Target, a helix-turn-helix transcriptional regulator from a Euryarchaeota archaeon: MGSTPVEPPVPIVPFKNCPIATSLGVLGRKWSLLIIRDIGWKRADRFNALLRTIPGLTPRMLALRLSELEDADMIHRVETHNSPKLVRWALTKKGEDIMPVLMRLVAFGSRWFPERIFEDERPRTLAEIYPENGGNHPWITGAPD

Starting design, a 63-residue minibinder: DDEDDDIDDYIGYMAYEKYARLVKLIREELGLSDDDDDDEDDELGDAIFNAIAAEVRAAMRQQ

Co-folded model of the target and the binder:
């Protein structure tokens, strides 16, 4: 049994359902966060572009995840022209709120799995990876709009 | 070459729509939930997707 160095925060509003478990119902499927990352971060916004940027992702799995993310209002379609019909995905405002969560995953992975992530295998903090933002980037601070 | 990428993206998008709709209909018919049946190594599912994509490509040649 582990212990924490600080007291857990206590909410003053009761939860009907755990917000973490609820969020994982949308985000916890394999590939879903990587798809959000690539739409929002890498501008890979077409079907075949997403396939090329995420190793191991099959067209079938991409189709299922895009359908699920769209149904959850995390992404939406932007039609670019009609002959042939060309469709791109963009993050909704709701989907964009995941980017600070992804930054915390970067921080976690960079600290605990540096052997897989960095050529010199040394752990790093977000400030060491993104120094020019000074810690003020909205994805790093997590500040709400 | 840009038109070839556009055509391939169109085929992928159309196959995505058809496949996602098919899966929803089958799950509804069988009373299955969305999150219980995903198998990353589903060779039959991949073959069905690719068959739909081939049908979309063939339909484009008739236009």
């Amino acid at each position: 049994m582990g212990s924490t160095p600080v007291e857990p925060p206590v909410p003053i509003v009761p939860f009907k359902n755990c917000p973490i478990a609820t969020s994982l119902g949308v985000l916890g499927r394999k590939w879903s966060l990587l798809i959000i990352r690539d739409i929002g971060w890498k501008r890979a916004d077409r079907f075949n572009a997403l396939l090329r940027t995420i190793p191991g992702l099959t067209p079938r799995m991409l189709a299922l995840r895009l359908s699920e993310l769209e149904d959850a209002d995390m992404i939406h379609r932007v039609e670019t022209h009609n002959s042939p019909k060309l469709v791109r995905w963009a993050l909704t405002k709701k989907g964009e709120d995941i980017m600070p969560v992804l930054m915390r995953l970067v921080a976690f992975g960079s600290r605990w799995f540096p052997e897989r992530i960095f050529e010199d295998e040394r752990p790093r903090t977000l400030a060491e990876i993104y120094p020019e933002n000074g810690g003020n980037h909205p994805w790093i601070t997590g500040a709400p709009d | 070459d840009d038109e070839d990428d556009d055509i391939d993206d169109y085929i992928g998008y159309m196959a995505y729509e058809k496949y996602a709709r098919l899966v929803k209909l089958i799950r509804e018919e069988l009373g299955l939930s969305d999150d219980d049946d995903d198998d990353e190594d589903d060779e039959l599912g991949d073959a069905i997707f690719n068959a739909i994509a081939a049908e979309v490509r063939a339909a484009m040649r008739q236009q």

The site combined a helical surface on the target (F47, P59 to S67), neighbouring strands and loops (R77, P84 to W89), and a basic patch (R29, K30). The binder met it with two helices joined by an acidic loop.

All structures and binding effects here were computed and would need experimental confirmation. Each trial made one or two swaps in the parent, the best design up to that point.

## Trial 1: D1M/A20I

The binder's D1 had no lasting contact, and A20, in its first helix, only grazed the target's A63 and S67. Compared with the parent, D1M/A20I showed a predicted affinity gain and was kept. I20 packed against target A63, L64 and S67, while M1 found no steady partner. Better filling at position 20 was the likelier cause, though neither swap was tested alone.

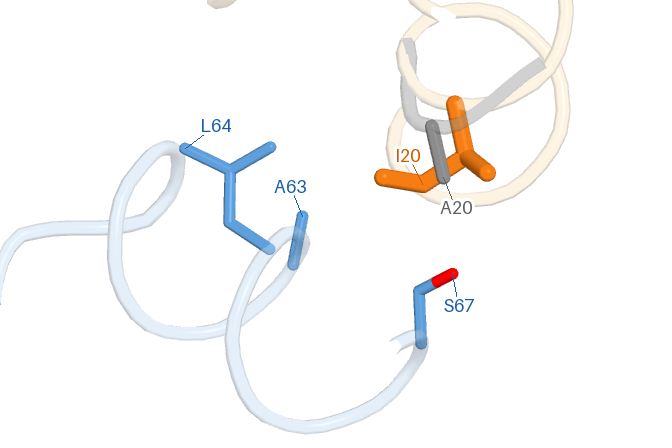
A20I beside target A63, L64 and S67, with the old side chain gray, the new one orange and target residues blue. These views use one predicted model apiece and draw its polar contacts as dashes; a bond that most other predictions lack is treated as absent in the text.

## Trial 2: Y10D/G45W

Y10, in the first helix, lay against the target's P84 and K85; G45, in the second, brushed its R60. With these swaps, the target was expected to be held far more weakly. No reliable binding arrangement emerged. Losing the ring or crowding R60 could each have been responsible.

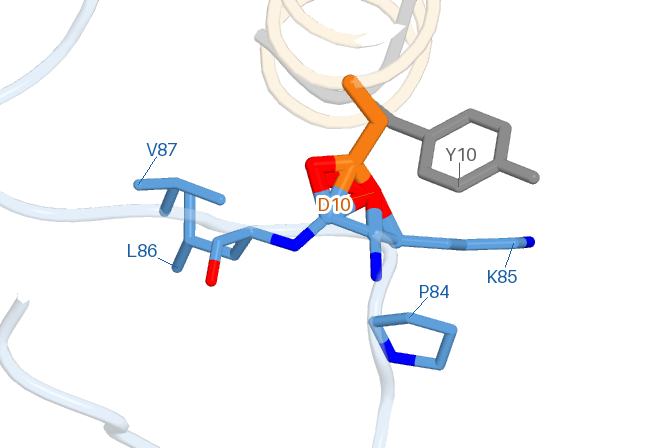
Y10D near target P84 and K85.

## Trial 3: Y19L/F49K

The binder's Y19 rested on target R60 and L64, and its F49, in the second helix, on F47, P59 and R60. The predicted binding verdict was much worse. The complex could not be modelled confidently. Two rings had gone, and lysine beside R60 may have added repulsion.

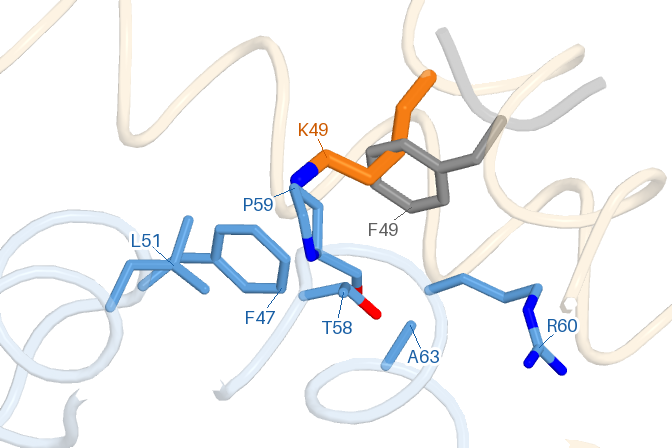
F49K, laid onto the earlier design's pose, near target F47, P59 and R60.

## Trial 4: Y19P/I20Y

These first-helix neighbours together covered the target's R60, A63, L64 and S67. Against the parent, the variant showed a large loss of predicted affinity. Its placement was uncertain. Proline tends to break helices, and tyrosine may have been too bulky at position 20.

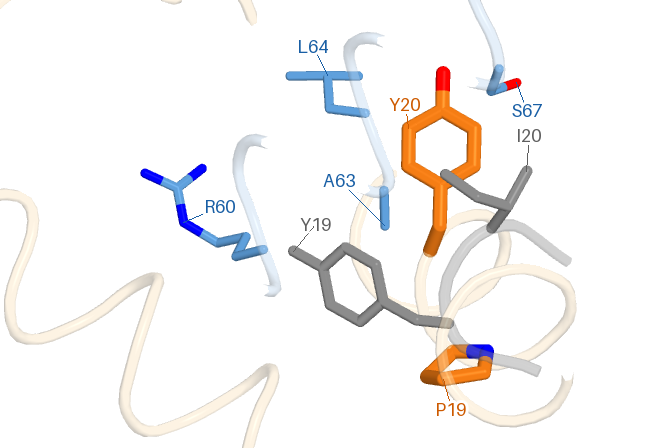
Y19P/I20Y near target R60, A63, L64 and S67.

## Trial 5: D36Y/E40T

In the binder's loop, D36 skimmed target R29, while E40 formed a salt bridge with K30 and a backbone hydrogen bond to R60. Adopting the pair was predicted to weaken the hold. Y36 still only skimmed R29, and T40 kept the backbone bond but lost K30. Removing two acids near a basic patch probably hurt, despite a new bridge from binder D37 to R29.

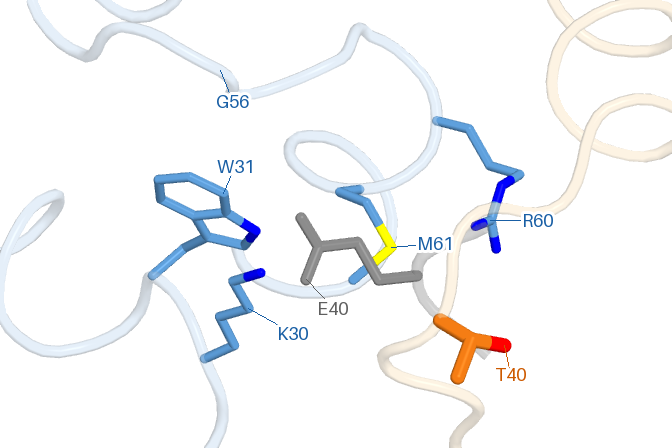
E40T near target K30, W31 and R60.

## Trial 6: D6I

D6, early in the first helix, sat against the target's L86. The computed verdict was improved binding, and D6I joined the parent. I6 packed on target P84, while binder D9 took over L86. This lone swap suggested that a hydrophobic side chain suited that nonpolar stretch better than an acid.

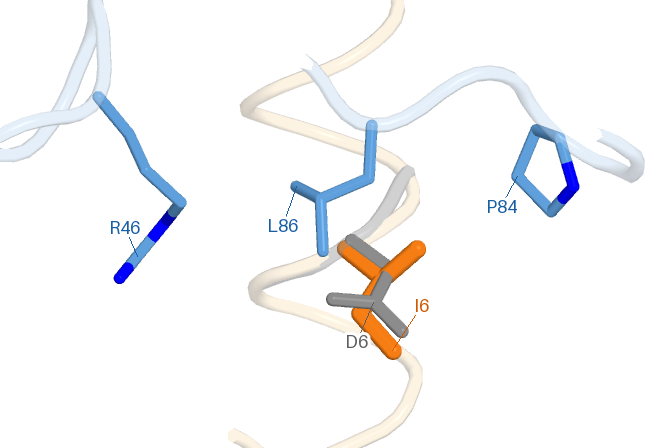
D6I near target R46, P84 and L86.

## Trial 7: Y13L/G45S

The binder's Y13 hydrogen-bonded to target R77 and packed on K85, V87 and W89; G45 lay just within reach of R60. Predicted affinity fell far below the parent's. L13 retained only V87, S45 met R60, and the binder's loop lost its bridge to K30. Leucine probably lacked the reach and polar tip this spot favored.

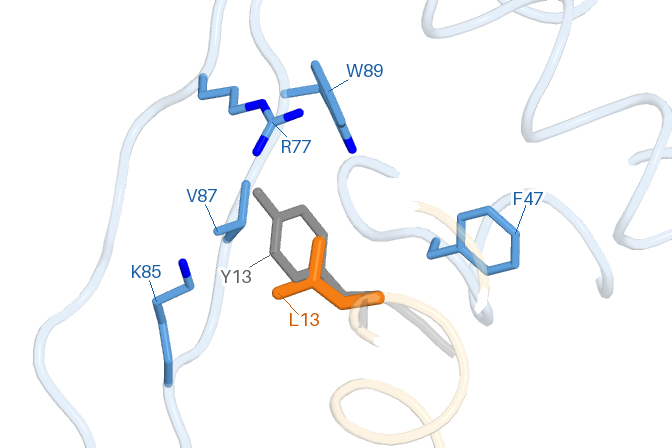
Y13L near target R77, K85, V87 and W89.

## Trial 8: G12K/F49I

G12, in the first helix, hardly reached target F47 and N48, while binder F49 covered F47, P59, R60 and A63. With both swaps, the modelled grip was much weaker. K12 packed on F47 and N48 and hydrogen-bonded to the latter, but I49 kept only P59. The lost ring may have outweighed those additions.

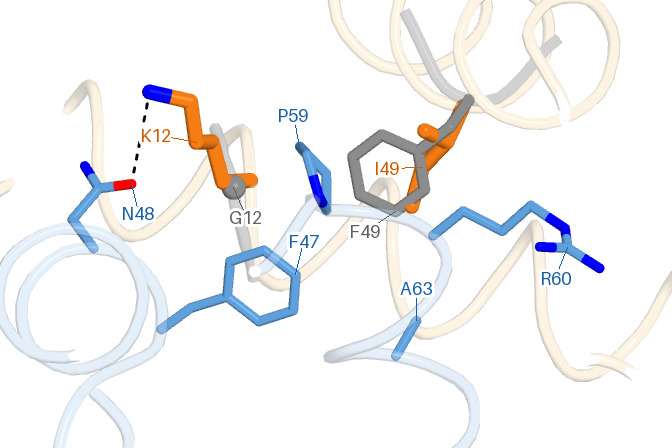
G12K/F49I near target F47, N48, P59 and R60.

## Trial 9: Y19I/D42E

The binder's Y19 lay across target R60 and L64, and its loop residue D42 formed a salt bridge with R60. The verdict was sharply worsened binding in the prediction. I19 had no stable contact, and E42 scarcely reached R60. Keeping hydrophobicity and charge apparently could not substitute for shape.

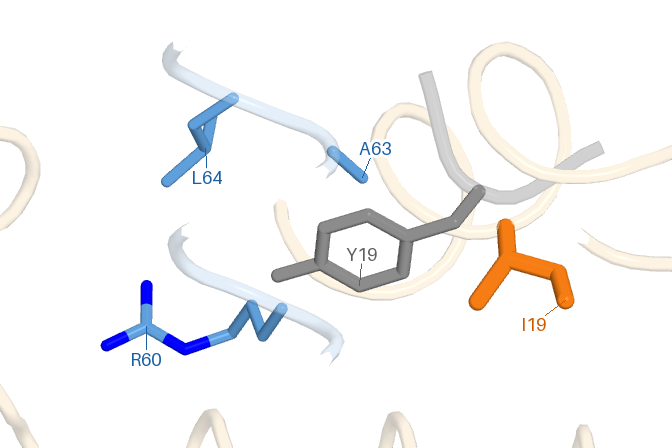
Y19I near target R60, A63 and L64.

## Trial 10: I20A/E40D

The binder's I20 packed on target A63, L64 and S67, and its E40 engaged K30 and R60. Relative to the parent, computed affinity dropped steeply. D40 kept those partners and added a hydrogen bond to target W31, whereas A20 only grazed the surface. That pointed to lost packing at position 20, consistent with trial 1.

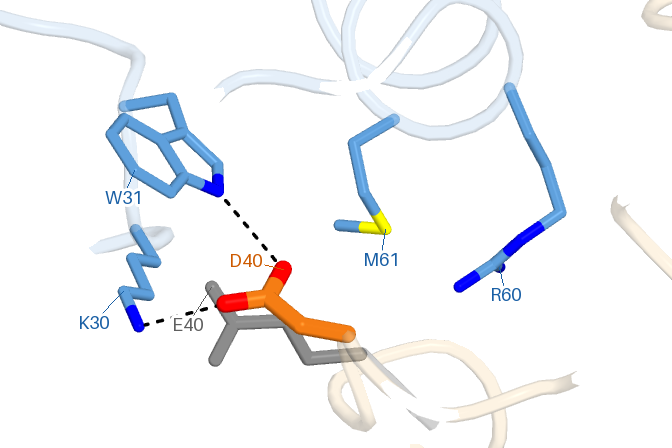
E40D near target K30, W31 and R60.

## Trial 11: E3R/Y16A

E3, at the start of the first helix, had no steady partner. Binder Y16 touched target F47, A63, L66 and W89 and hydrogen-bonded to R77. With E3R/Y16A, the target was predicted to be held more tightly, so both were kept. R3 hydrogen-bonded to the backbone of target S83, while A16 retained just F47 and A63. The new bond may have helped, or tyrosine may have fitted awkwardly despite its many contacts.

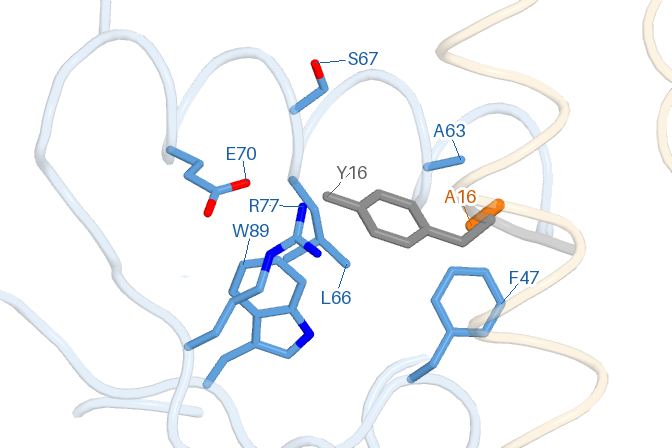
Y16A near target F47, A63, R77 and W89.

## Trial 12: V23R/L32V

Neither V23, in the first helix, nor L32, in the loop, touched the target consistently. The computed verdict was roughly steady binding, and the parent stayed. R23 reached target L64, apparently to little effect, and V32 remained unengaged.

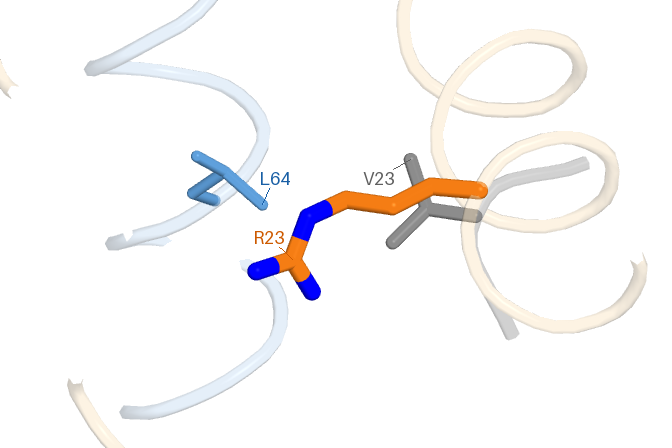
V23R beside target L64.

## Trial 13: A16M

The binder's A16 sat on target F47 and A63. Compared with the parent, A16M showed essentially no change in predicted affinity and was not kept. Methionine additionally reached target L66 and W89. There was evidently room for a flexible side chain, but filling it brought no clear benefit.

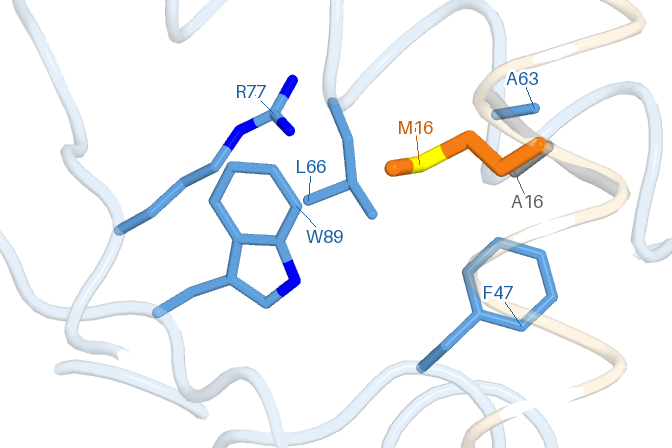
A16M near target F47, A63, L66 and W89.

## Trial 14: Y10L/Y13F

The binder's Y10 packed on target P84 and K85, while Y13 touched V87 and hydrogen-bonded to R77. These swaps were expected to loosen the hold greatly. L10 kept only P84; F13 packed on R77 and V87 but lacked the hydroxyl for the hydrogen bond. Either loss could have mattered.

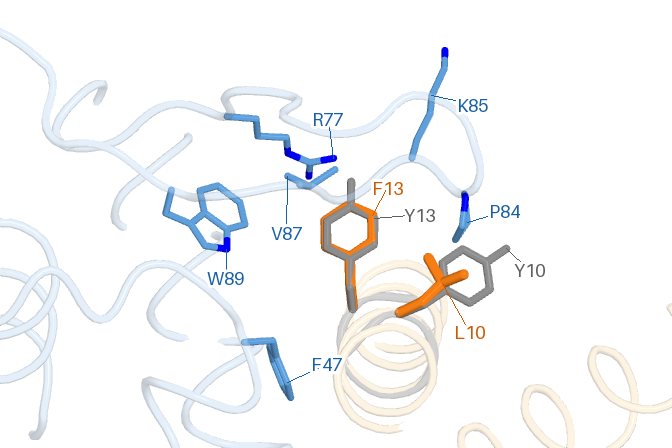
Y10L/Y13F near target R77, P84, K85 and V87.

## Trial 15: E17D/Y19K

E17, in the first helix, formed a salt bridge with target R77, and binder Y19 covered R60 and L64. The modelled verdict was far poorer binding. No dependable complex was found. Aspartate may have fallen short of R77, and the ring at position 19 was again missing.

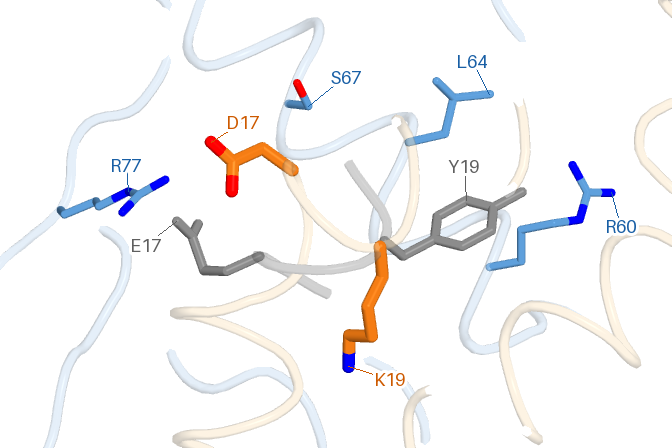
E17D/Y19K near target R60, L64 and R77.

## Trial 16: R27I/D37V

R27, late in the first helix, brushed target L64, and D37, in the loop, brushed R29. The pair showed a predicted affinity gain over the parent and was carried forward. I27 had no steady contact, V37 made a backbone hydrogen bond to target R60, and binder D35 bridged to R29. Since that backbone bond needs no particular side chain, the loop may simply have settled better.

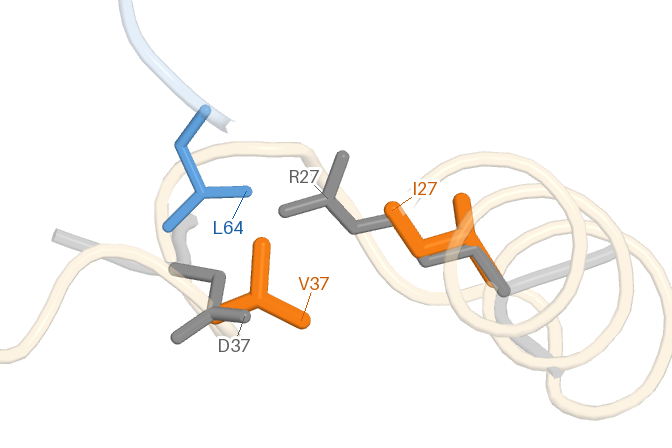
R27I/D37V with target L64.

## Trial 17: G12N/A59E

The binder's G12 was barely within reach of target F47 and N48, and its A59, in the second helix, had no regular contact. With these swaps the target was predicted to be held more tightly, and both were adopted. N12 packed on F47 and hydrogen-bonded to N48; E59 stayed unengaged. N12 was the likelier contributor, although lysine had made similar contacts in trial 8, where F49I may have masked any benefit.

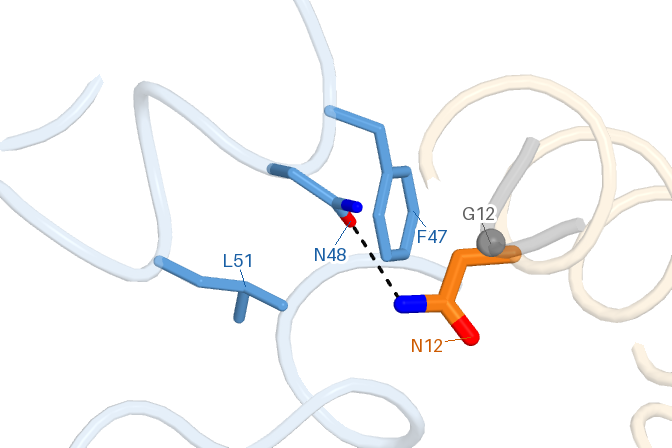
G12N near target F47, N48 and L51.

## Trial 18: D34N

D34, in the binder's loop, only skimmed target R29. The predicted verdict was about the same binding, so the parent stood. N34 lightly touched target R29 and E68, suggesting that this peripheral charge mattered little.

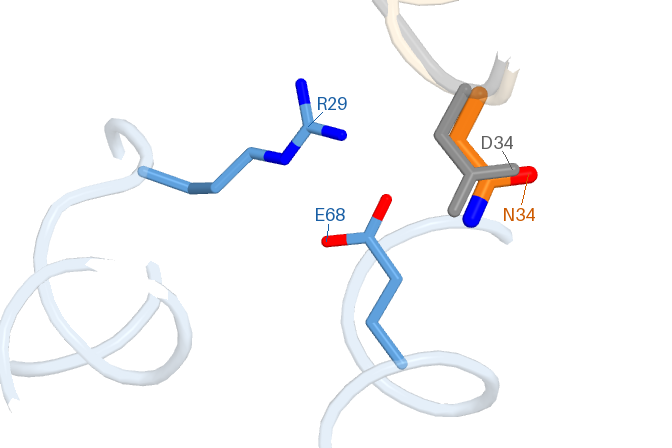
D34N near target R29 and E68.

## The resulting design

The best design came from trial 17 and carried D1M/E3R/D6I/G12N/Y16A/A20I/R27I/D37V/A59E. It was predicted to bind far better than the start, with a confidently modelled interface.

Final sequence: MDRDDIIDDYINYMAAEKYIRLVKLIIEELGLSDDDVDDEDDELGDAIFNAIAAEVRAEMRQQ

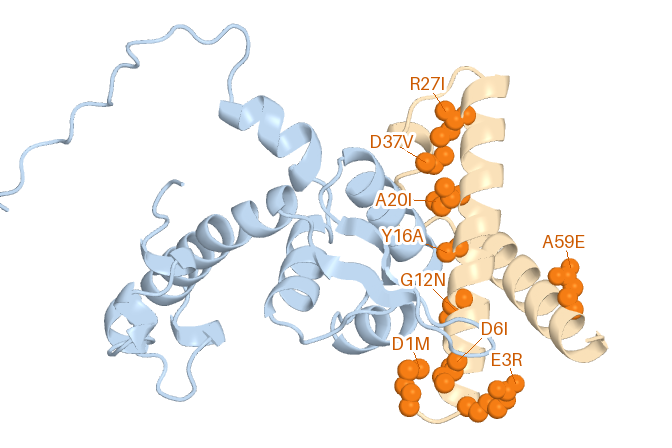
The final complex, with the target pale blue, the binder pale orange and side chains that differ from the start as orange spheres.

The predictions favored keeping four binder rings: Y10 on target P84 and K85, Y13 at R77 and V87, Y19 across R60 and L64, and F49 on P59 and R60. Every variant replacing one fared far worse, though each carried a second swap. They also favored isoleucine at binder position 6 against target P84, the only gain isolated to one swap, and probably isoleucine at 20 against A63, L64 and S67. Asparagine at 12 appeared to suit target N48, while alanine and methionine served about equally at 16.

Around this core, the favored design set acids against the target's basic residues: E17 with R77, D35 and D38 with R29, E40 with K30, and D46 with R60. The predictions argued against shrinking those rings, putting proline in the first helix or stripping acids that form salt bridges, and extra contacts alone were no assurance of a gain.